The target, a bacterial PPOX class F420-dependent oxidoreductase of the TIGR03668 family: MKLTPQAIEHLLDHWPVARLGTLAEDGRPHQIPVVFVRCGEALWTPIDGKPKAGGLLARTRNVRRDPKVSLLLDHYEDDWKRLWWLRVDGSAEVHNPADPEADPEIAPVLAALRHKYPQYRDVPLLSGRPTLIRVQTLDVQSWCAAPEAFAAA

The starting design, a 69-residue minibinder: MTDKEKLDELVKIINEMMKTGKYSPNEGQQVAFKIHMIIKESDLPQEEKEKYAAIHEEFIQAIRKKQLQ

Folding the sequences together gives this model.
């Protein structure tokens, strides 16, 4: 069965982690966990100051080369009647704002991220060259195993 | 049950979950979704809706902390 539109909206607002899918240069699927926020009609994920081994550059290169992306939210547990997933298929673009705190498009995204993730009170949200990925939603697909998986009203 | 009665019952459930920590993040998100939908669809005065919305926000933050541990 499918998640209701209202459950989808709740999960996009309040679920903490997605898996960002991008296309590598050779067409190989590339997936990484990301934090994200819904702001306006777009989803945004920052490239924050977390340690990386080149994966940061990969996702930005992949998006610049081919904007087709997915964001997967999911819940797994051993009681298979409680499973669900939610996939956003979208078109992405890389943003490198010169002054993120003063940018009228970016400043609200930073505020939303700081609200959703209180950890950013103590950890810099952006470091080095400020980078965010904006995802415009093109399609939403979902599945839940049963009504008790995630409440459908 | 009235919307206010449903909301007050859910607040009791939320308070117990927060006090004990005995809930999964998914169970917490389900309860947070239920209270949000009742707030949104109710005919309660905006001031009362804001009271319940503050409880919902507090609970969401607690769930996310648990989910990120």

The site centers on the target's N-terminal helix (Q6, A7, H10, H14) and the loop residues W15, P16 and F150. The binder's second helix lies across this patch and reaches the target's strand residues H75 and W84, while its third helix extends toward target H115 and K116. None of these binders has been made or tested, so every structure and binding effect here is a prediction. Each step changes the best design so far, called the parent.

## Step 1: Q29F, Q30V and F33I

Together, Q29F, Q30V and F33I in the second helix are predicted to impair binding. Binder Q29 gives up hydrogen bonds to target H10 and H14, and Q30 those to the backbone of target E148 and A149. The smaller I33 no longer reaches target Q6 or A151. Any of these could matter, and all three changes are dropped.

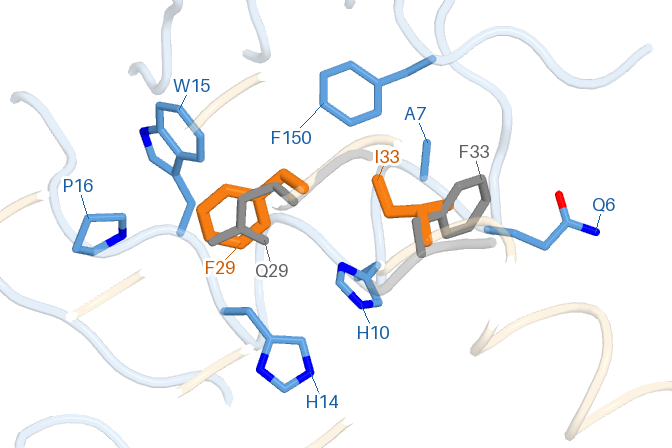
F33I and Q29F near target H10, H14, W15 and F150, with old side chains in gray, new ones in orange and target residues in blue. Here and below, any dashes link polar atoms that lie close in one sampled model; the text follows the consensus of the predictions, so the two can differ.

## Step 2: N26H and K40R

The calculation disfavors N26H with K40R, so the parent stays. Binder N26 rests against target H75 and hydrogen-bonds to W84 and the A149 backbone, whereas binder K40 has no lasting partner. That makes N26H the likelier cause, but the variant cannot be placed reliably on the target.

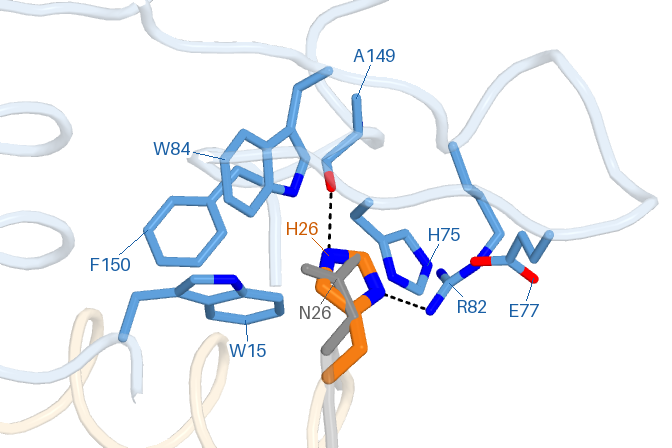
N26H with target H75, W84 and A149.

## Step 3: K40N and E57Y

Pairing K40N with E57Y is expected to reduce affinity, and neither is kept. In the binder's third helix, E57 hydrogen-bonds to target H115, which a bulky tyrosine may suit less well than a carboxylate. The modelled complex is too uncertain to confirm this.

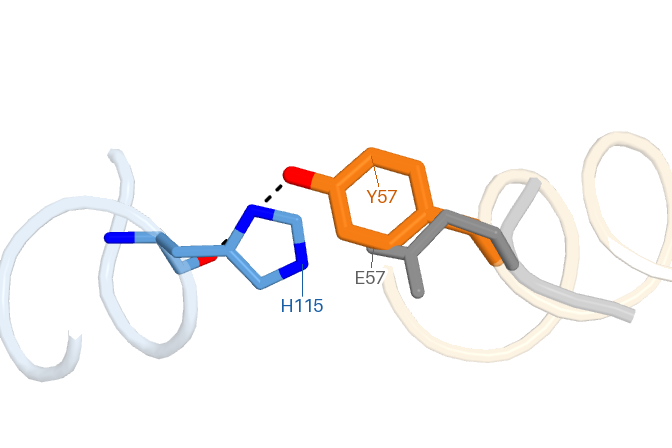
E57Y beside target H115.

## Step 4: Q30I and Q61K

Q30I and Q61K bring a predicted gain. Binder I30 keeps the contact with target F150 but loses the glutamine's hydrogen bonds, and K61 loses the bond to the backbone of target H115. Exposed hydrogen bonds compete with water and can be worth little, so a hydrophobic neighbor for F150 may be the better trade. Both changes enter the parent, their separate effects unknown.

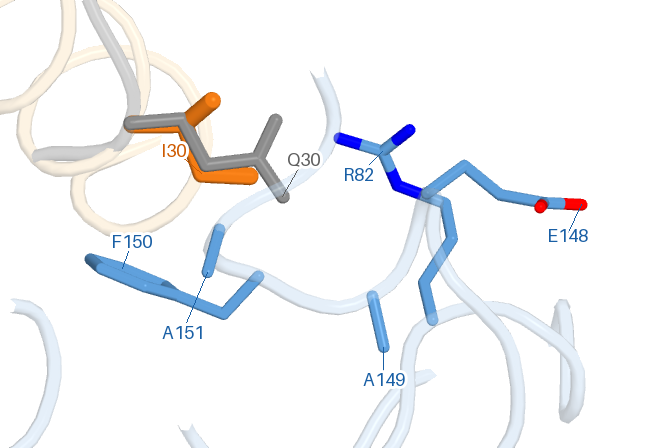
Q30I next to target E148, A149 and F150.

## Step 5: Q29Y and F33I

A large predicted loss follows from Q29Y with F33I, and the pair is discarded. Binder Y29 still lies against target H14, W15 and F150, but no longer hydrogen-bonds to H10, while I33 again loses target Q6 and A151. As in step 1, a ring arrives at position 29 just as one leaves 33, so the two effects cannot be separated.

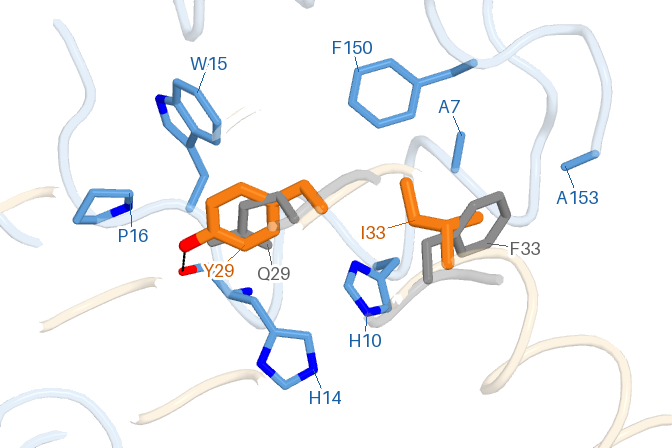
Q29Y and F33I among target A7, H10, H14, W15 and F150.

## Step 6: M37Q and R64T

M37Q and R64T are expected to enhance affinity greatly, and both are carried forward. Binder position 37 touches target Q6 before and after. Binder R64 leans on target K116 and bonds to its backbone, whereas T64 only grazes target H14, P16 and K116. Binder E57 also settles against target H115. Shedding a long, flexible, charged side chain may help, but the contacts do not explain so large an effect.

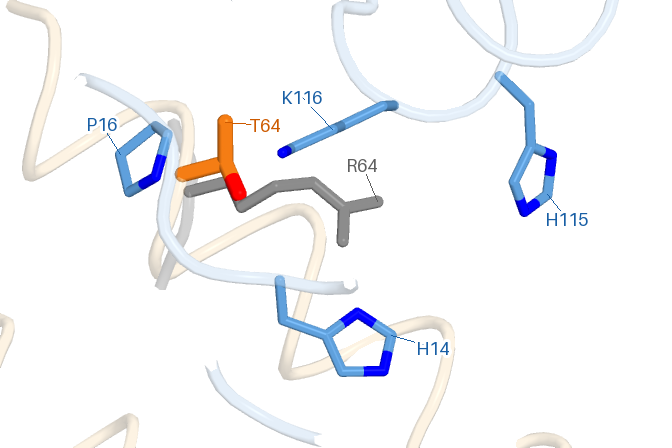
R64T near target H14, P16 and K116.

## Step 7: I60F, T64L and Q67A

The third-helix changes I60F, T64L and Q67A are predicted to be very harmful. Binder F60 meets target H14 as isoleucine did, L64 presses on target P16, K116 and Y117, and A67 keeps target P16 but loses W15. Binder Q29 and E57 also lose some contact, so the extra bulk may shift how the helices sit. The parent is unchanged.

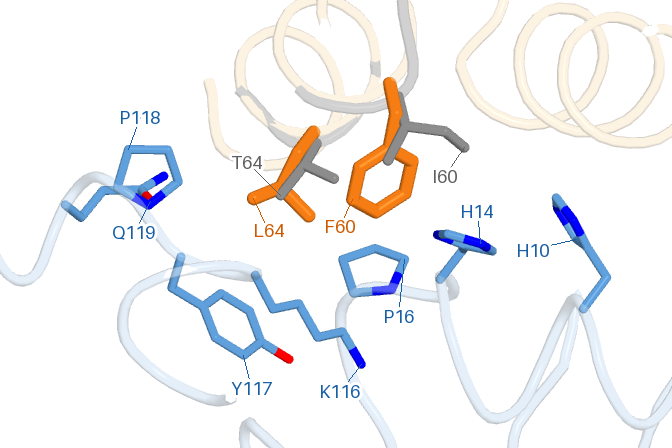
T64L and I60F facing target H14, P16, K116 and Y117.

## Step 8: Q29M

On its own, Q29M is predicted to improve binding, and it joins the parent. Methionine gives up the glutamine's hydrogen bonds while staying against target H14, W15 and F150. Binder H36 now touches target H10, and binder H56 hydrogen-bonds to H10 and contacts target H14. A flexible, nonpolar side chain plausibly suits these aromatic surroundings, with H56 taking over as the polar partner for H10.

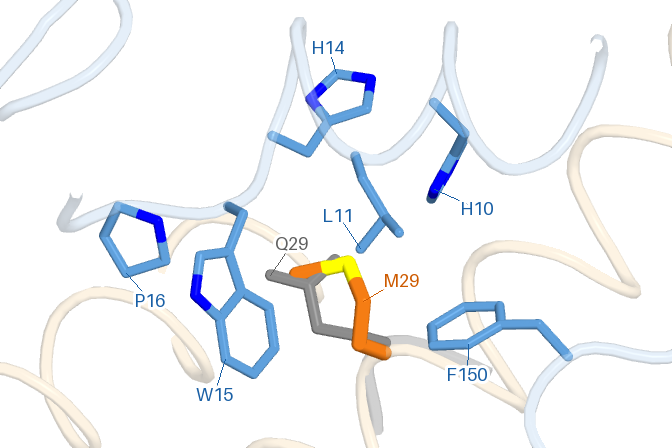
Q29M among target H10, H14, W15 and F150.

## Step 9: H36D

H36D is predicted to be harmless, with no clear benefit, so the parent keeps its histidine. Either side chain at this second-helix position rests against target H10, which suggests that the contact does not need a ring.

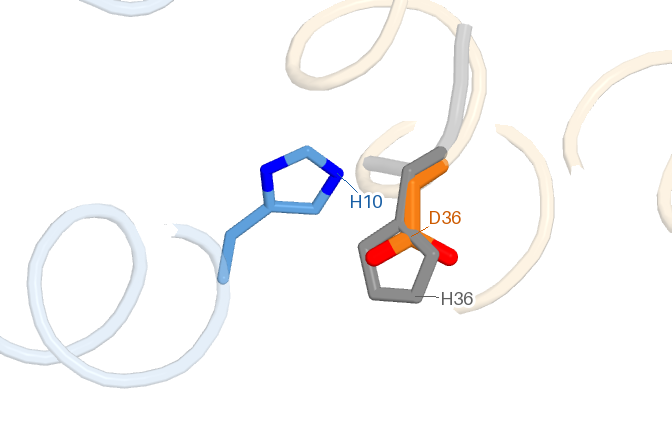
H36D beside target H10.

## Step 10: H36D, E57D and I60A

Combined with E57D and I60A, H36D is favored by the calculation, and all three are adopted. Binder D36 still touches target H10, D57 keeps the hydrogen bond to target H115 with less packing, and A60 still meets target H14. Since H36D alone is neutral, the shorter side chains at 57 and 60 probably contribute, perhaps by letting the third helix sit more comfortably.

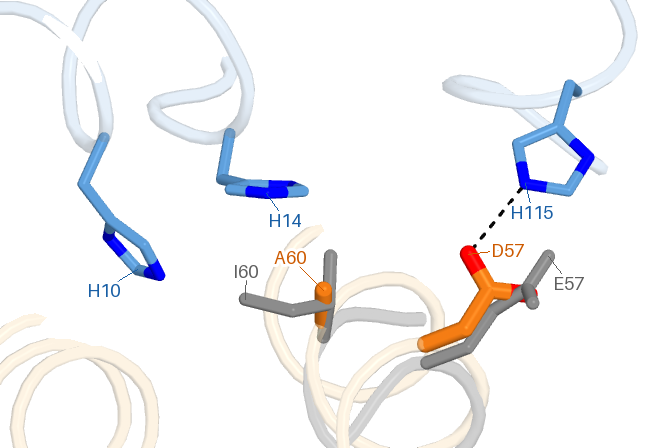
E57D and I60A with target H10, H14 and H115.

## Step 11: A32I and K34E

A32I plus K34E is expected to reduce affinity sharply, and both are dropped. The original residues only brush the target. Now binder I32 presses on target H10 and H14, and E34 on target A152, but binder I30 loses target A149 and A60 loses target H14. The isoleucine may act as a wedge, although the charge reversal could also be responsible.

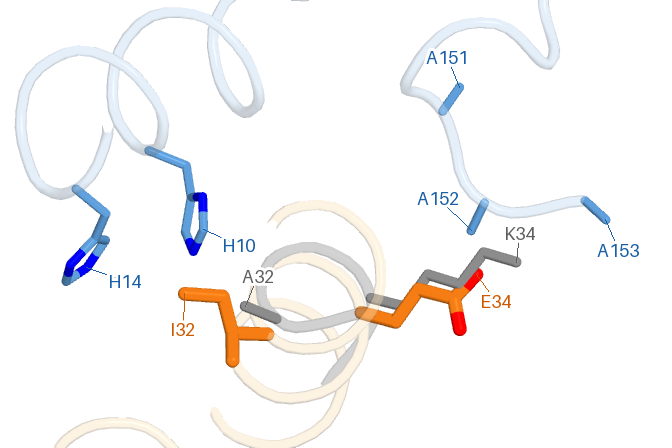
A32I and K34E near target H10, H14 and A152.

## Step 12: F33Y, Q37E and D57K

The calculation strongly disfavors F33Y, Q37E and D57K, leaving the parent as it is. Binder Y33 keeps the phenylalanine's contacts and adds target A151, while E37 loses a faint contact with target Q6. Binder K57 no longer hydrogen-bonds to target H115. That fits a preference for an acid at 57, though the added hydroxyl at 33 or charge at 37 may also carry a cost.

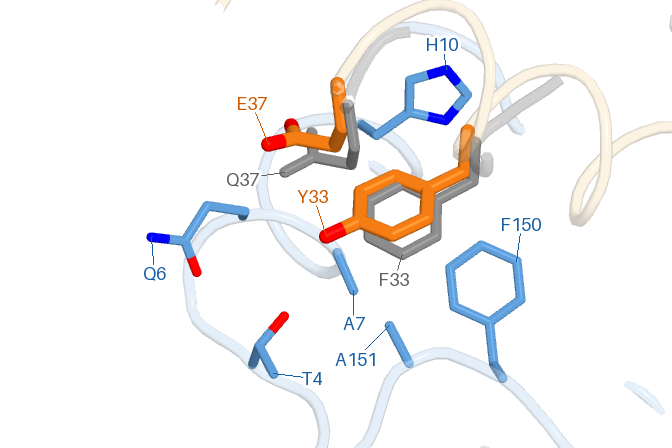
F33Y and Q37E by target Q6, A7, H10 and F150.

## Step 13: D36S and T64N

D36S with T64N gives a predicted loss and is not kept. Binder S36 hardly reaches target H10. In this parent T64 sits against target P16 and Y117, and N64 exchanges the Y117 contact for a hydrogen bond to the backbone of target K116. The new bond apparently does not repay the lost packing.

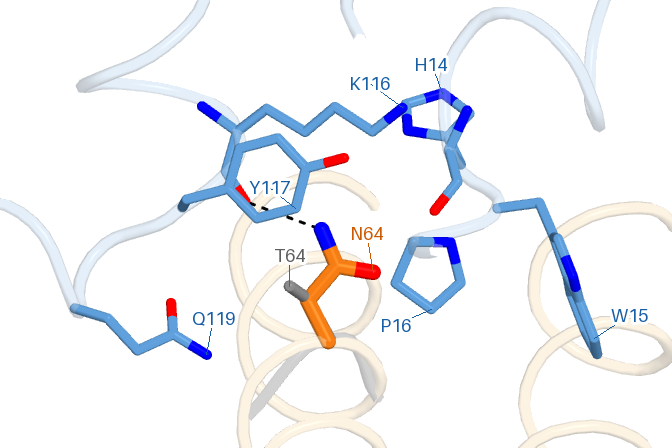
T64N with target P16, K116 and Y117.

## Step 14: N26Y and F33R

N26Y and F33R are predicted to impair binding severely, and the parent stands. They replace the binder's hydrogen-bond partner for target W84 and put a charge where a nonpolar ring spans target Q6, A7, H10 and F150. Either could be costly, but no dependable model of the complex emerges to show the new contacts.

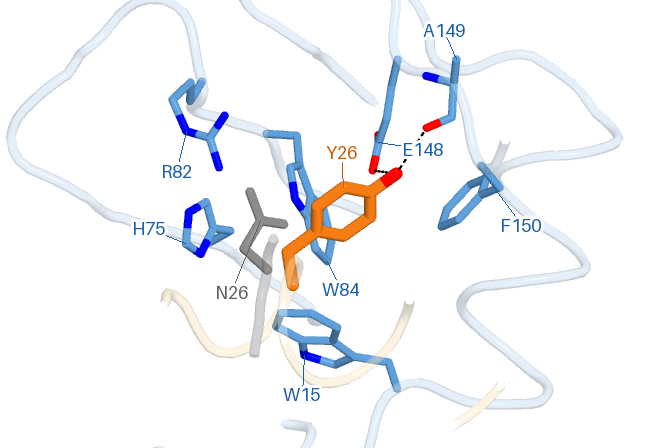
N26Y near target H75, R82 and W84.

## Step 15: F33I and K61Q

Making F33I while restoring glutamine with K61Q is predicted to be harmful, so neither stays. Binder I33 trades target Q6 for L11, while binder M29 loses target F150 and I30 loses target A149. Binder Q61 keeps the lysine's contact with target P118 and adds hydrogen bonds to H115. Every variant with I33 fares worse, which suggests that the ring matters, although that change is never made alone.

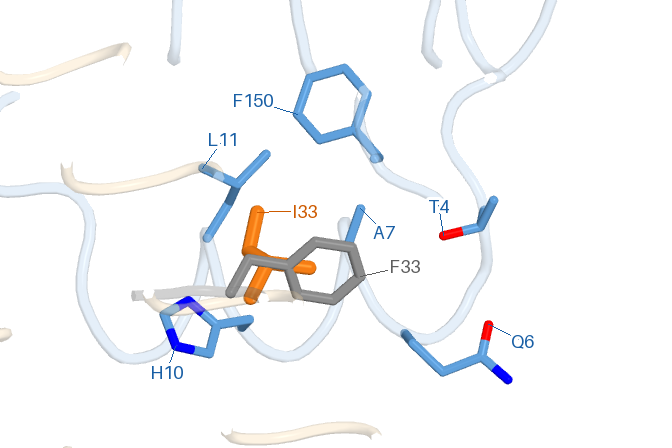
F33I among target Q6, A7, H10, L11 and F150.

## Step 16: N26W

The single change N26W produces a large predicted loss and is rejected. Tryptophan touches target W15, H75, R82, W84, A149 and F150, far more surface than asparagine does. Yet the hydrogen bond to W84 disappears, and binder M29 parts from target F150. This spot seems to need a small polar group more than broad contact.

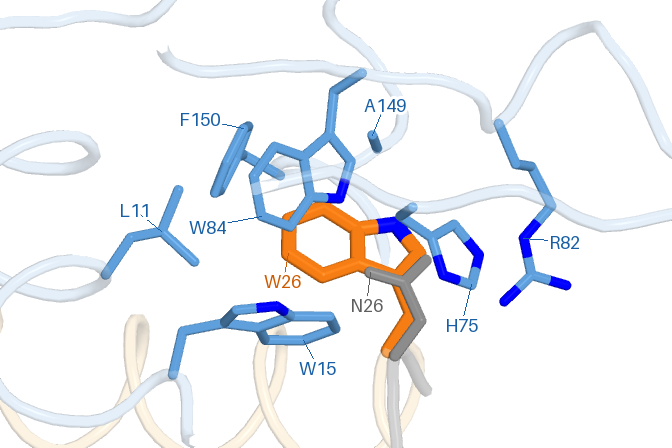
N26W surrounded by target W15, H75, R82, W84 and F150.

## The resulting design

The best design overall is the one from step 10: MTDKEKLDELVKIINEMMKTGKYSPNEGMIVAFKIDQIIKESDLPQEEKEKYAAIHDEFAKAITKKQLQ

It carries Q29M, Q30I, H36D, M37Q, E57D, I60A, Q61K and R64T. Its interface is modelled with confidence, and it is predicted to bind far better than the start.

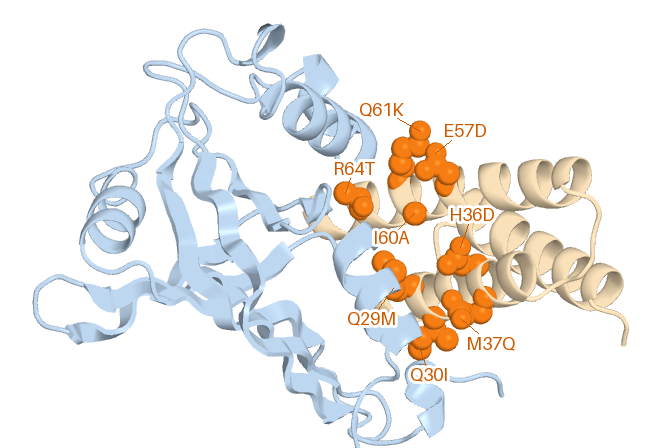
The whole final complex, with the target in pale blue, the binder in pale orange and side chains that differ from the start as orange spheres.

## What this target wants

On the binder's second helix, the predictions favor a hydrophobic group around target F150: flexible M29, aliphatic I30 and aromatic F33. Beside it, they favor the small, polar N26 as a partner for target W84. Single changes support the choices at 26 and 29, while those at 30 and 33 are inferred from combinations. Binder position 36 accepts histidine or aspartate against target H10.

On the third helix, the favored design has H56 bonding to target H10 and an acid at 57 bonding to target H115. Small side chains at binder positions 60 and 64 face target H14 and P16, with binder K61, Q67 and L68 covering the nearby surface.

The predictions argue against large rings at binder position 26. With less certainty, they also disfavor rings at 29, replacing F33, removing the acid at 57, and adding bulk at 32, 60 or 64. Extra contacts do not by themselves bring a predicted gain here, and side chains that leave their neighbors' packing intact look like the safer choice.